# Fitting a minibinder to a DUF4843 protein

How can one small protein suit a surface that is both greasy and charged? This site, on a DUF4843 domain-containing protein from Chitinophagaceae, sets aromatic and aliphatic side chains beside acidic ones. A binder has to cover the former without burying the latter unpaired.

Target sequence: MKKTYLRRIVYSVLLALSLTSCKEDQSLVYKQDARIYFREGVSVEYSFTAEPPSVITDTLFIPLRIMGSATDRDRTFKIIIDDSSTAKPGYHFQFGPLIIPANTYELSLPVYIYRRAGLKDSVVNAYLTIGESVDFKPGYIDKSNSINPYNKQHYRISLHDQLLKPSTWDTRWAAYFGTYSKTKHQFINQIYGSASWPAVNFPQDINFVVQTMKLALYNYEQANGPLIDENGERVVFL

Starting binder, a two-helix design of 74 residues: SEEEKKFSKNFDIFLKAFRAVRKMERRLNQMGSTEKIKKLQKIVKILMEEQKIIQPEFQKIYERIMKKKEEEKQ

Structure prediction before any mutation:
């Protein structure tokens, strides 16, 4: 049992890590002017509370796609940081190269983000707009549907390091995690590896997550003694 | 105590795998990689089955520890 079990866990981790190197599909040659747009979604929210204090940087990946022909040379594109932004380039974040490589149609643009002290006190936002450049015009805007995902010229990055109680905690998650506390919230974020819980809505996943938290709490308490919250109560999961 | 420490080490491997999978899910979801997310969900199901195997052994050890602590208070 233990040999097979450990072997399966190792294989699961190795398989998960291999998913980051997948090759993107190529389209047929397109003969119109090249355009570029944000391929996936309209925003991302990132919280450093999912990371231990020793982690002071991370990387986001923003999917971009072009319309038009691929070429045999690298091409640059432009991202405008809107004046309404409170995140400061070079301080809160920095883009990787704004380059669409030769013979490609998509880019997962690296955005390096930094855990600055002020993030504990406020959320900062970077409002991004596709700019016009020599090689690319802003992509397609479809006004026929106000919630149409093809309106892909704008993207928001929100960064913080705040423990913000989810509005759904008492109505949705308390049945699994019990009464809210900041200590419990921080513990869950650290073990889960994301502050986007409990926004993930996989019913079978939530029971697995709760049992994982119970195991993690056991491990923590073996090494550190009881985990006591800000109200003097021992942290428990249901 | 030595049994507790040995078991805690075994759980640590599981917890590291869990965290790695969740961080990958976050990245894939943010990137819109739906097909890779489906493959990752199969890995999550494997971890869920491993947790079911771990949980009974964990519960036995936990109950033994709590019984011993209660006896030491008397």

All structures and binding effects here are computed, and would need experiments to confirm them. Every change is in the binder, and each mutant is built on the best design so far, called the reference.

## 1. Four changes in helix 1

What is the impact of R22→A + K23→D + R26→M + L28→A?

Predicted binding weakens, and the reference stays. The mutant cannot be placed reliably on the target. In the reference, R22 rests against target Y192, while K23 and R26 form salt bridges with target E51 and D58. Removing three positive charges and adding an acid plausibly suits this acidic region poorly.

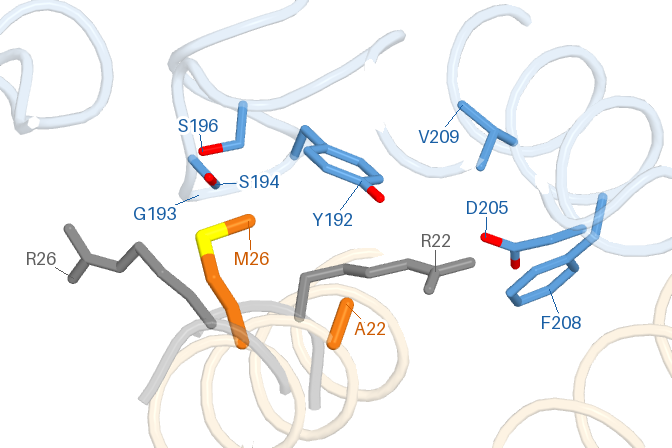
R22→A and R26→M overlaid on the earlier pose near target Y192, G193 and D205, with old side chains gray, new ones orange and target residues blue. In every panel, a dashed line is a polar contact in that particular model; some don't hold up in repeat predictions, and the text doesn't count them.

## 2. The connecting loop

What is the verdict on T34→S?

It is predicted to be highly beneficial, and becomes the reference. T34 has no lasting contact, and serine only grazes target E106, but the binder shifts. Its E4 and F7 reach target Y218, while R26 leaves target Y46 and D58 for the backbone of G193. Losing a methyl group may let the loop settle differently, with the benefit arising elsewhere.

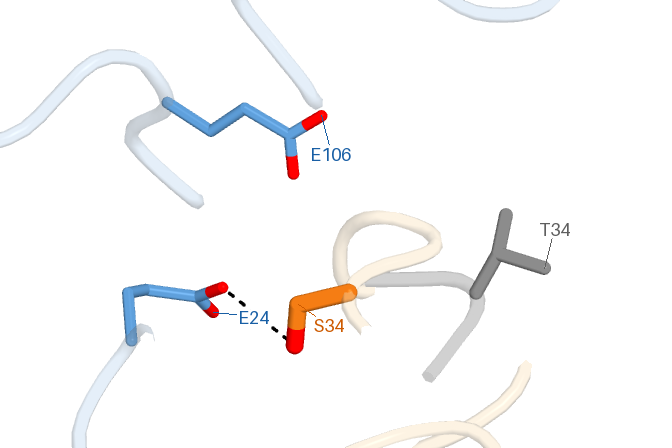
T34→S near target E24 and E106, with the old binder overlaid on the new pose.

## 3. Two basic residues

With a budget only for improved binding, does K23→M + R27→Y qualify?

It doesn't: predicted binding is flat, so the reference stays. M23 gives up the salt bridge to target E51. Y27 replaces the one to target D58 with a hydrogen bond and still lies against F61. Binder R26 now pairs with D58, which may compensate.

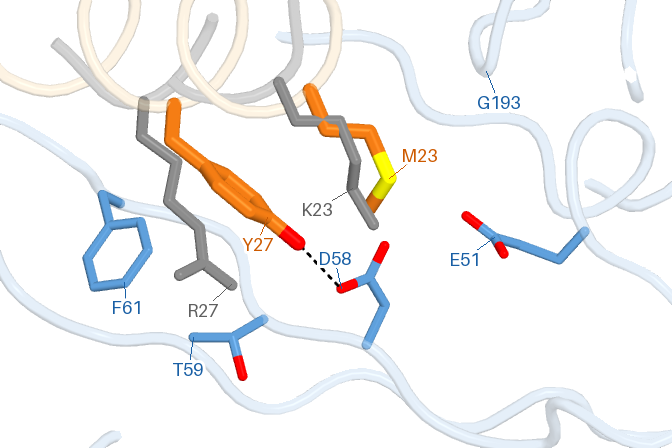
K23→M and R27→Y beside target E51, D58 and F61.

## 4. Changes along both helices

Suppose A17→L + R22→A + M31→P + E57→L were present. Would the binder be poorer?

Yes, it is predicted to be poorer, and is set aside. A22 cannot keep arginine's hydrogen bond to target Y192, and P31 loses methionine's hold on target F61 and S108. Positions 17 and 57 make no lasting contact. The pose shifts, and binder R19 and R26 both lose target E51. Proline may distort the end of helix 1, though it is not tested alone.

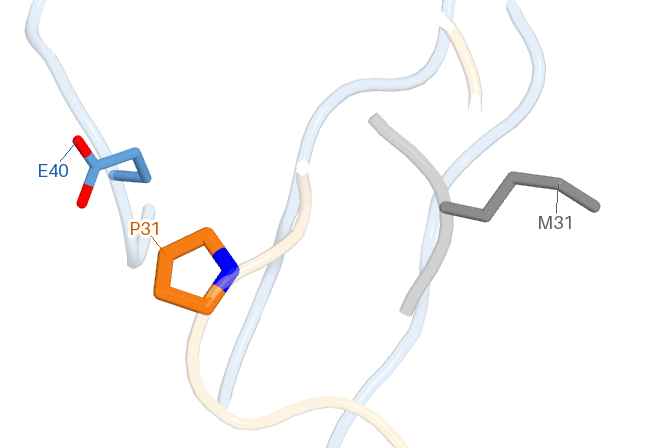
M31→P near target E40, with the old binder overlaid on the new pose.

## 5. Two changes in helix 2

Where does L47→Y + E57→D land relative to the reference?

Far below it in predicted binding, so it is dropped. Neither original residue holds the target, and Y47 merely brushes target F208. Yet the binder moves, and its E4, S8 and D12 lose hydrogen bonds to target Y218 and N219. The larger ring might disturb how the helices sit together, but the contacts leave the cause open.

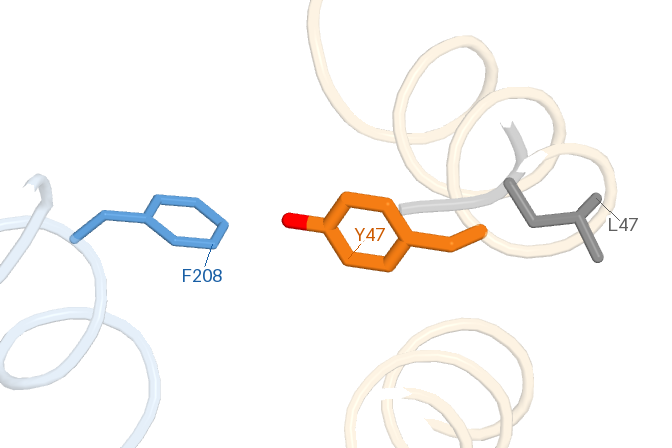
L47→Y near target F208, with the old binder overlaid on the new pose.

## 6. An arginine and a proline

Does R26→A + P56→G reduce binding?

No, predicted binding increases, and this becomes the reference. A26 gives up arginine's links to target E51 and G193, while position 56 stays off the interface. Binder F18 gains contact with target T212, and R22 forms a salt bridge with target D205. Less crowding among positive charges, or removal of a proline from helix 2, could explain the gain.

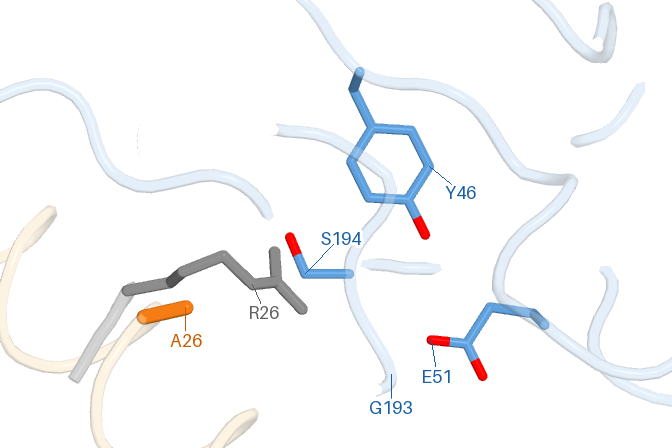
R26→A beside target Y46, E51 and G193.

## 7. Positions 22 and 58

How does R22→L + F58→H affect binding strength?

It is computed to decrease, so the reference stays. L22 still touches target Y192 but cannot pair with D205. Histidine, like phenylalanine, only skims target L215. Binder L15 and F18 also lose contact with target A216 and I191. Arginine may suit position 22 because it offers both a hydrocarbon stem and a charged tip.

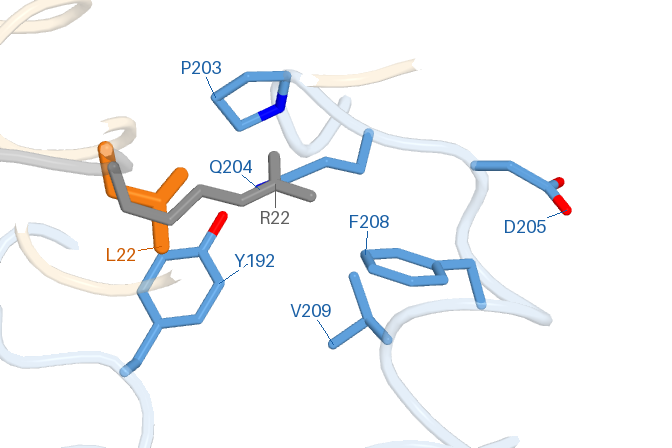
R22→L beside target Y192, Q204 and D205.

## 8. Four polar residues

What is the verdict on R19→D + R27→Q + Q55→F + Q59→V?

It is predicted to be severely detrimental, and is discarded. No dependable bound arrangement emerges. In the reference, R19 pairs with target E51 and hydrogen-bonds to the backbones of A50 and Q190. R27 pairs with target D58, and Q55 hydrogen-bonds to target F208 and T212. Aspartate near E51 would be expected to repel it, but several polar links go at once.

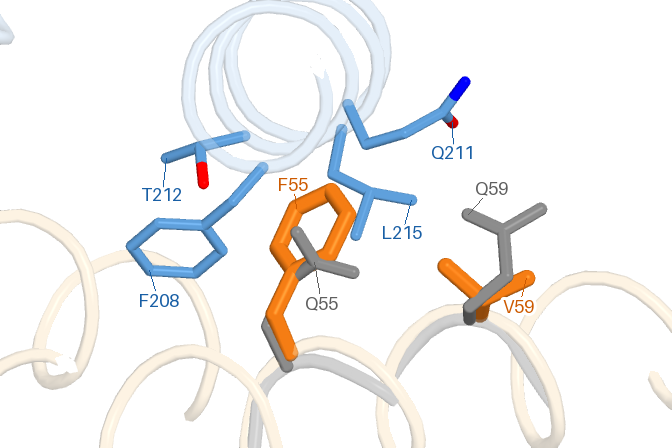
Q55→F and Q59→V overlaid on the earlier pose near target F208, Q211, T212 and L215.

## 9. Positions 11 and 15

If only gains are worth funding, does F11→Y + L15→H qualify?

It doesn't: predicted binding falls steeply, and the reference stays. Y11 keeps phenylalanine's contacts and adds a hydrogen bond to the backbone of target T212. H15 bonds to the backbone of target I191 but loses A216. Binder F14 and F18 also lose hydrophobic contacts. The new bonds probably fail to repay the cost of burying polar groups.

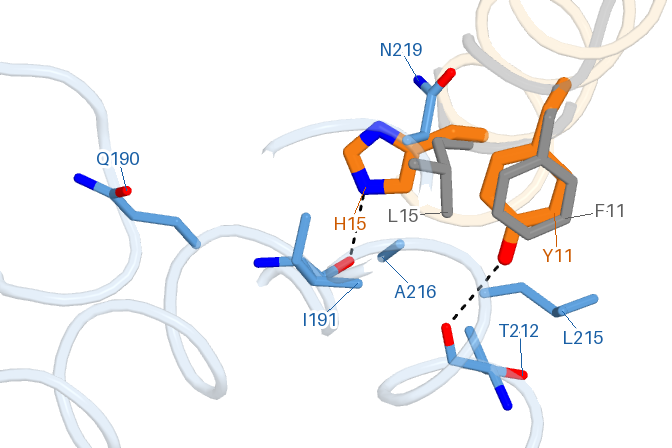
F11→Y and L15→H among target I191, T212, L215, A216 and N219.

## 10. Charges on helix 2

Suppose the binder carried K52→R + Q59→E. Would it bind less well?

No, it is modelled as about equally good, and the reference stays. R52 keeps contact with target F208 and trades D205 for Q204. E59 rests on target Q211, which glutamine only brushes. Both side chains keep a similar reach, which may be why they are tolerated.

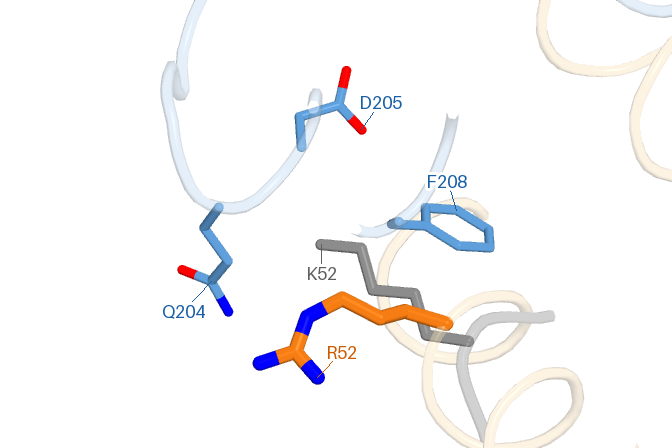
K52→R beside target Q204, D205 and F208.

## 11. Helix 1 and the loop

Where does L15→D + S34→L stand against the reference?

Far below it by prediction, so it is not kept. D15 loses target A216 and scarcely reaches I191, while L34 loses serine's faint contact with target E106. Binder R19 also lets go of target A50 and E51. A carboxylate is probably costly in this nonpolar spot, though the bulkier loop residue may contribute.

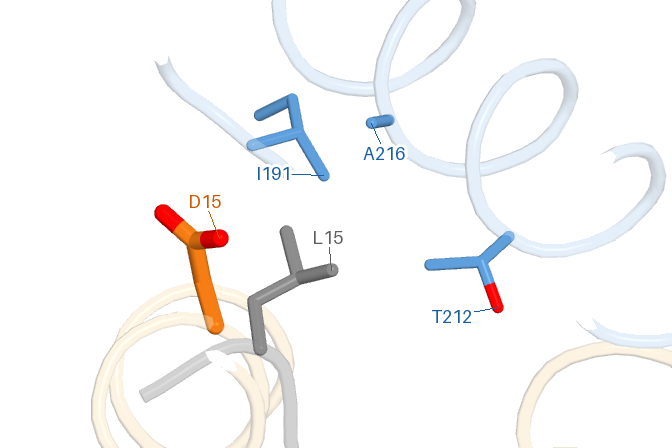
L15→D near target I191, T212 and A216.

## 12. A serine and a lysine

Does S8→N + K52→F weaken binding?

No, predicted binding holds, and the reference is unchanged. N8 loses serine's side-chain hydrogen bond to target N219 but keeps the backbone one. F52 loses target D205 and still lies against F208. Arginine is also tolerated at 52, suggesting that covering F208 matters more there than charge.

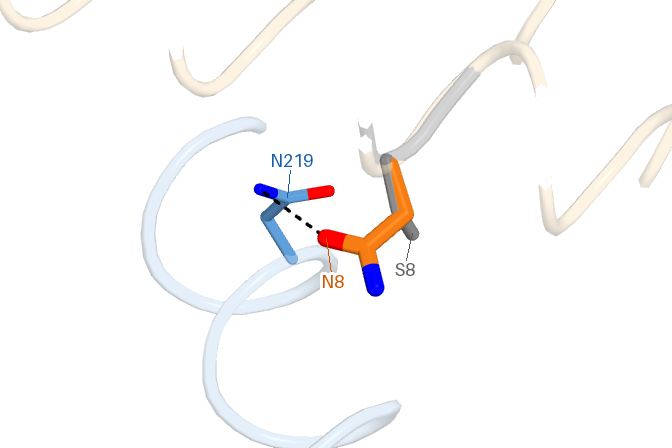
S8→N beside target N219, with the old binder overlaid on the new pose.

## 13. Four changes across the interface

What does L15→R + R19→M + Q30→W + I65→F do to binding strength?

Predicted strength drops sharply, and the reference stays. R15 loses target A216, and M19 loses arginine's bonds to target A50, E51 and Q190. W30 leaves target F61 for V44, while F65 settles against target Y218. These new aromatic contacts apparently cannot offset a charge at 15 and the lost polar network at 19.

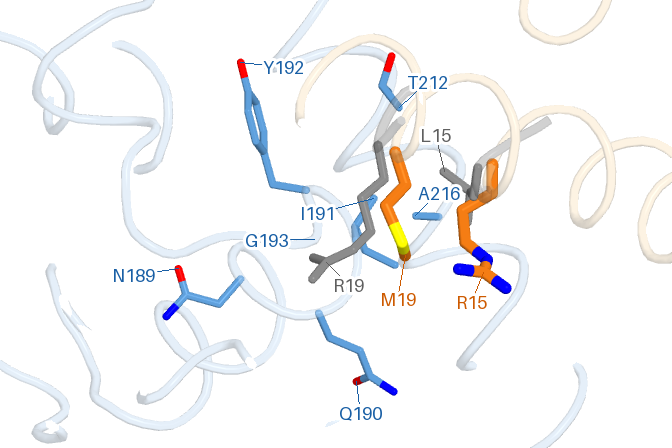
L15→R and R19→M near target Q190, I191, G193 and A216.

## 14. Along helix 1

What is the verdict on N10→D + F11→L + A17→G + R27→K?

It is predicted to be beneficial, and becomes the reference. L11 keeps target L215 and N219 but releases A216. K27 retains the salt bridge to target D58, exchanging contact with F61 for a hydrogen bond to the backbone of T59. Positions 10 and 17 stay off the interface, and binder S33 gains a hydrogen bond to target E40. The smaller residues at 11 and 27 may fit better, but no single change can take the credit.

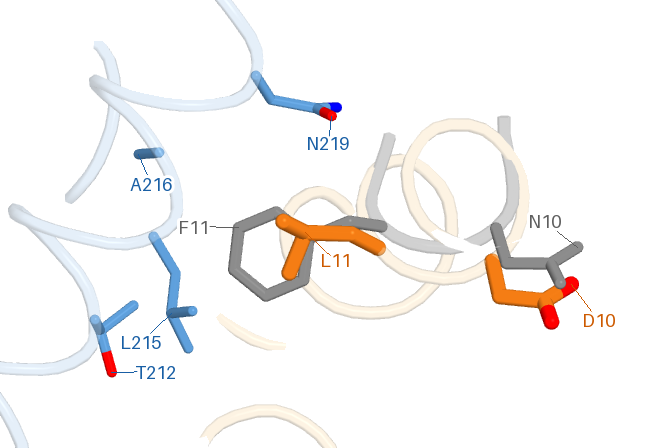
F11→L and N10→D near target T212, L215, A216 and N219.

## 15. Positions 15 and 55

With room in the budget only for better binders, does L15→Y + Q55→M qualify?

It doesn't: predicted binding goes down, so the reference stays. Y15 reaches target I191 and hydrogen-bonds to the backbones of T212 and A216. M55 touches more of that helix but loses glutamine's hydrogen bond to target F208. Meanwhile binder S8 loses its backbone bond to target N219, and L11 loses target L215. Tyrosine may be wedging its neighbours away.

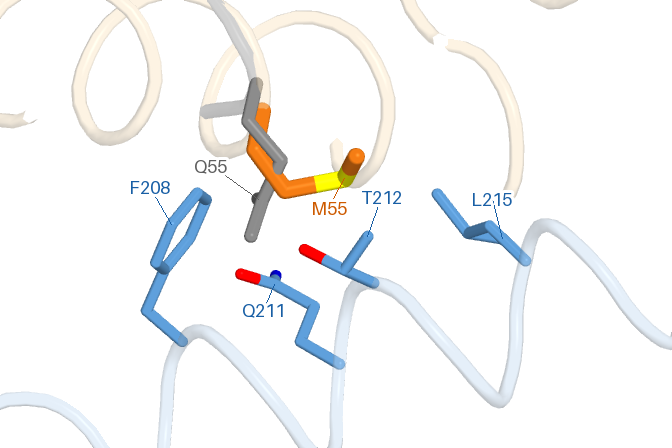
Q55→M beside target F208, Q211, T212 and L215, with the old binder overlaid on the new pose.

## 16. A ring and an acid

Suppose F18→W + E49→D were present. Would binding suffer?

No, it is predicted to stay about the same, and the reference stands. W18 keeps target I191, Y192, F208 and T212 and adds V209 and M213. Position 49 stays clear of the target. The larger ring evidently has room, but the contacts do not explain why it brings no gain.

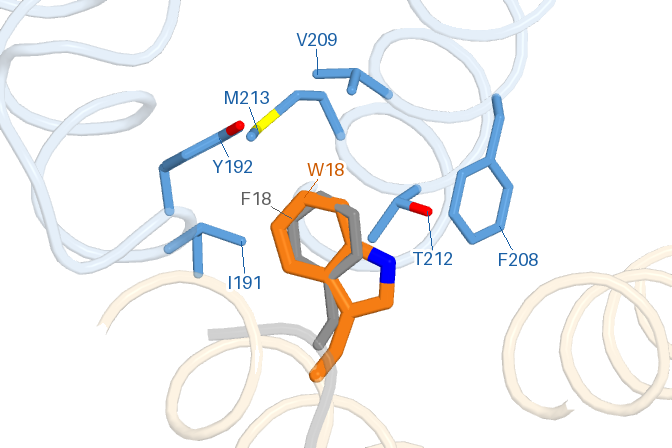
F18→W among target I191, Y192, F208, V209, T212 and M213.

## What does this target want?

The best design is mutant 14, predicted to bind far better than the start. It carries N10→D + F11→L + A17→G + R26→A + R27→K + T34→S + P56→G.

Final sequence: SEEEKKFSKDLDIFLKGFRAVRKMEAKLNQMGSSEKIKKLQKIVKILMEEQKIIQGEFQKIYERIMKKKEEEKQ

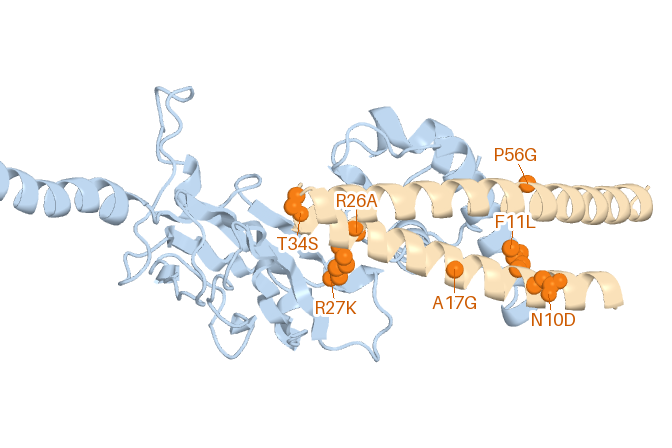
The final complex, with the target pale blue, the binder pale orange and side chains that differ from the start as orange spheres.

The predictions favor a nonpolar stripe on binder helix 1. It needs leucine at 11 against target L215, leucine at 15 against A216, and an aromatic ring at 18 over I191, Y192 and F208.

Beside that stripe, they favor arginine at binder 19 for target E51 and nearby backbone, arginine at 22 for Y192, and lysine at 27 for D58. Binder E4 and S8 hold target Y218 and N219, M31 covers target F61, and Q55 bonds to target F208. Serine suits the loop at 34, position 26 needs no charge, and 52 accepts varied long or aromatic side chains.

The predictions disfavor polar, charged or bulky replacements for binder L15, and the loss of R19 or R22. Those changes always come with others, so these warnings are inferences. Extra contacts alone are no guarantee of better predicted binding.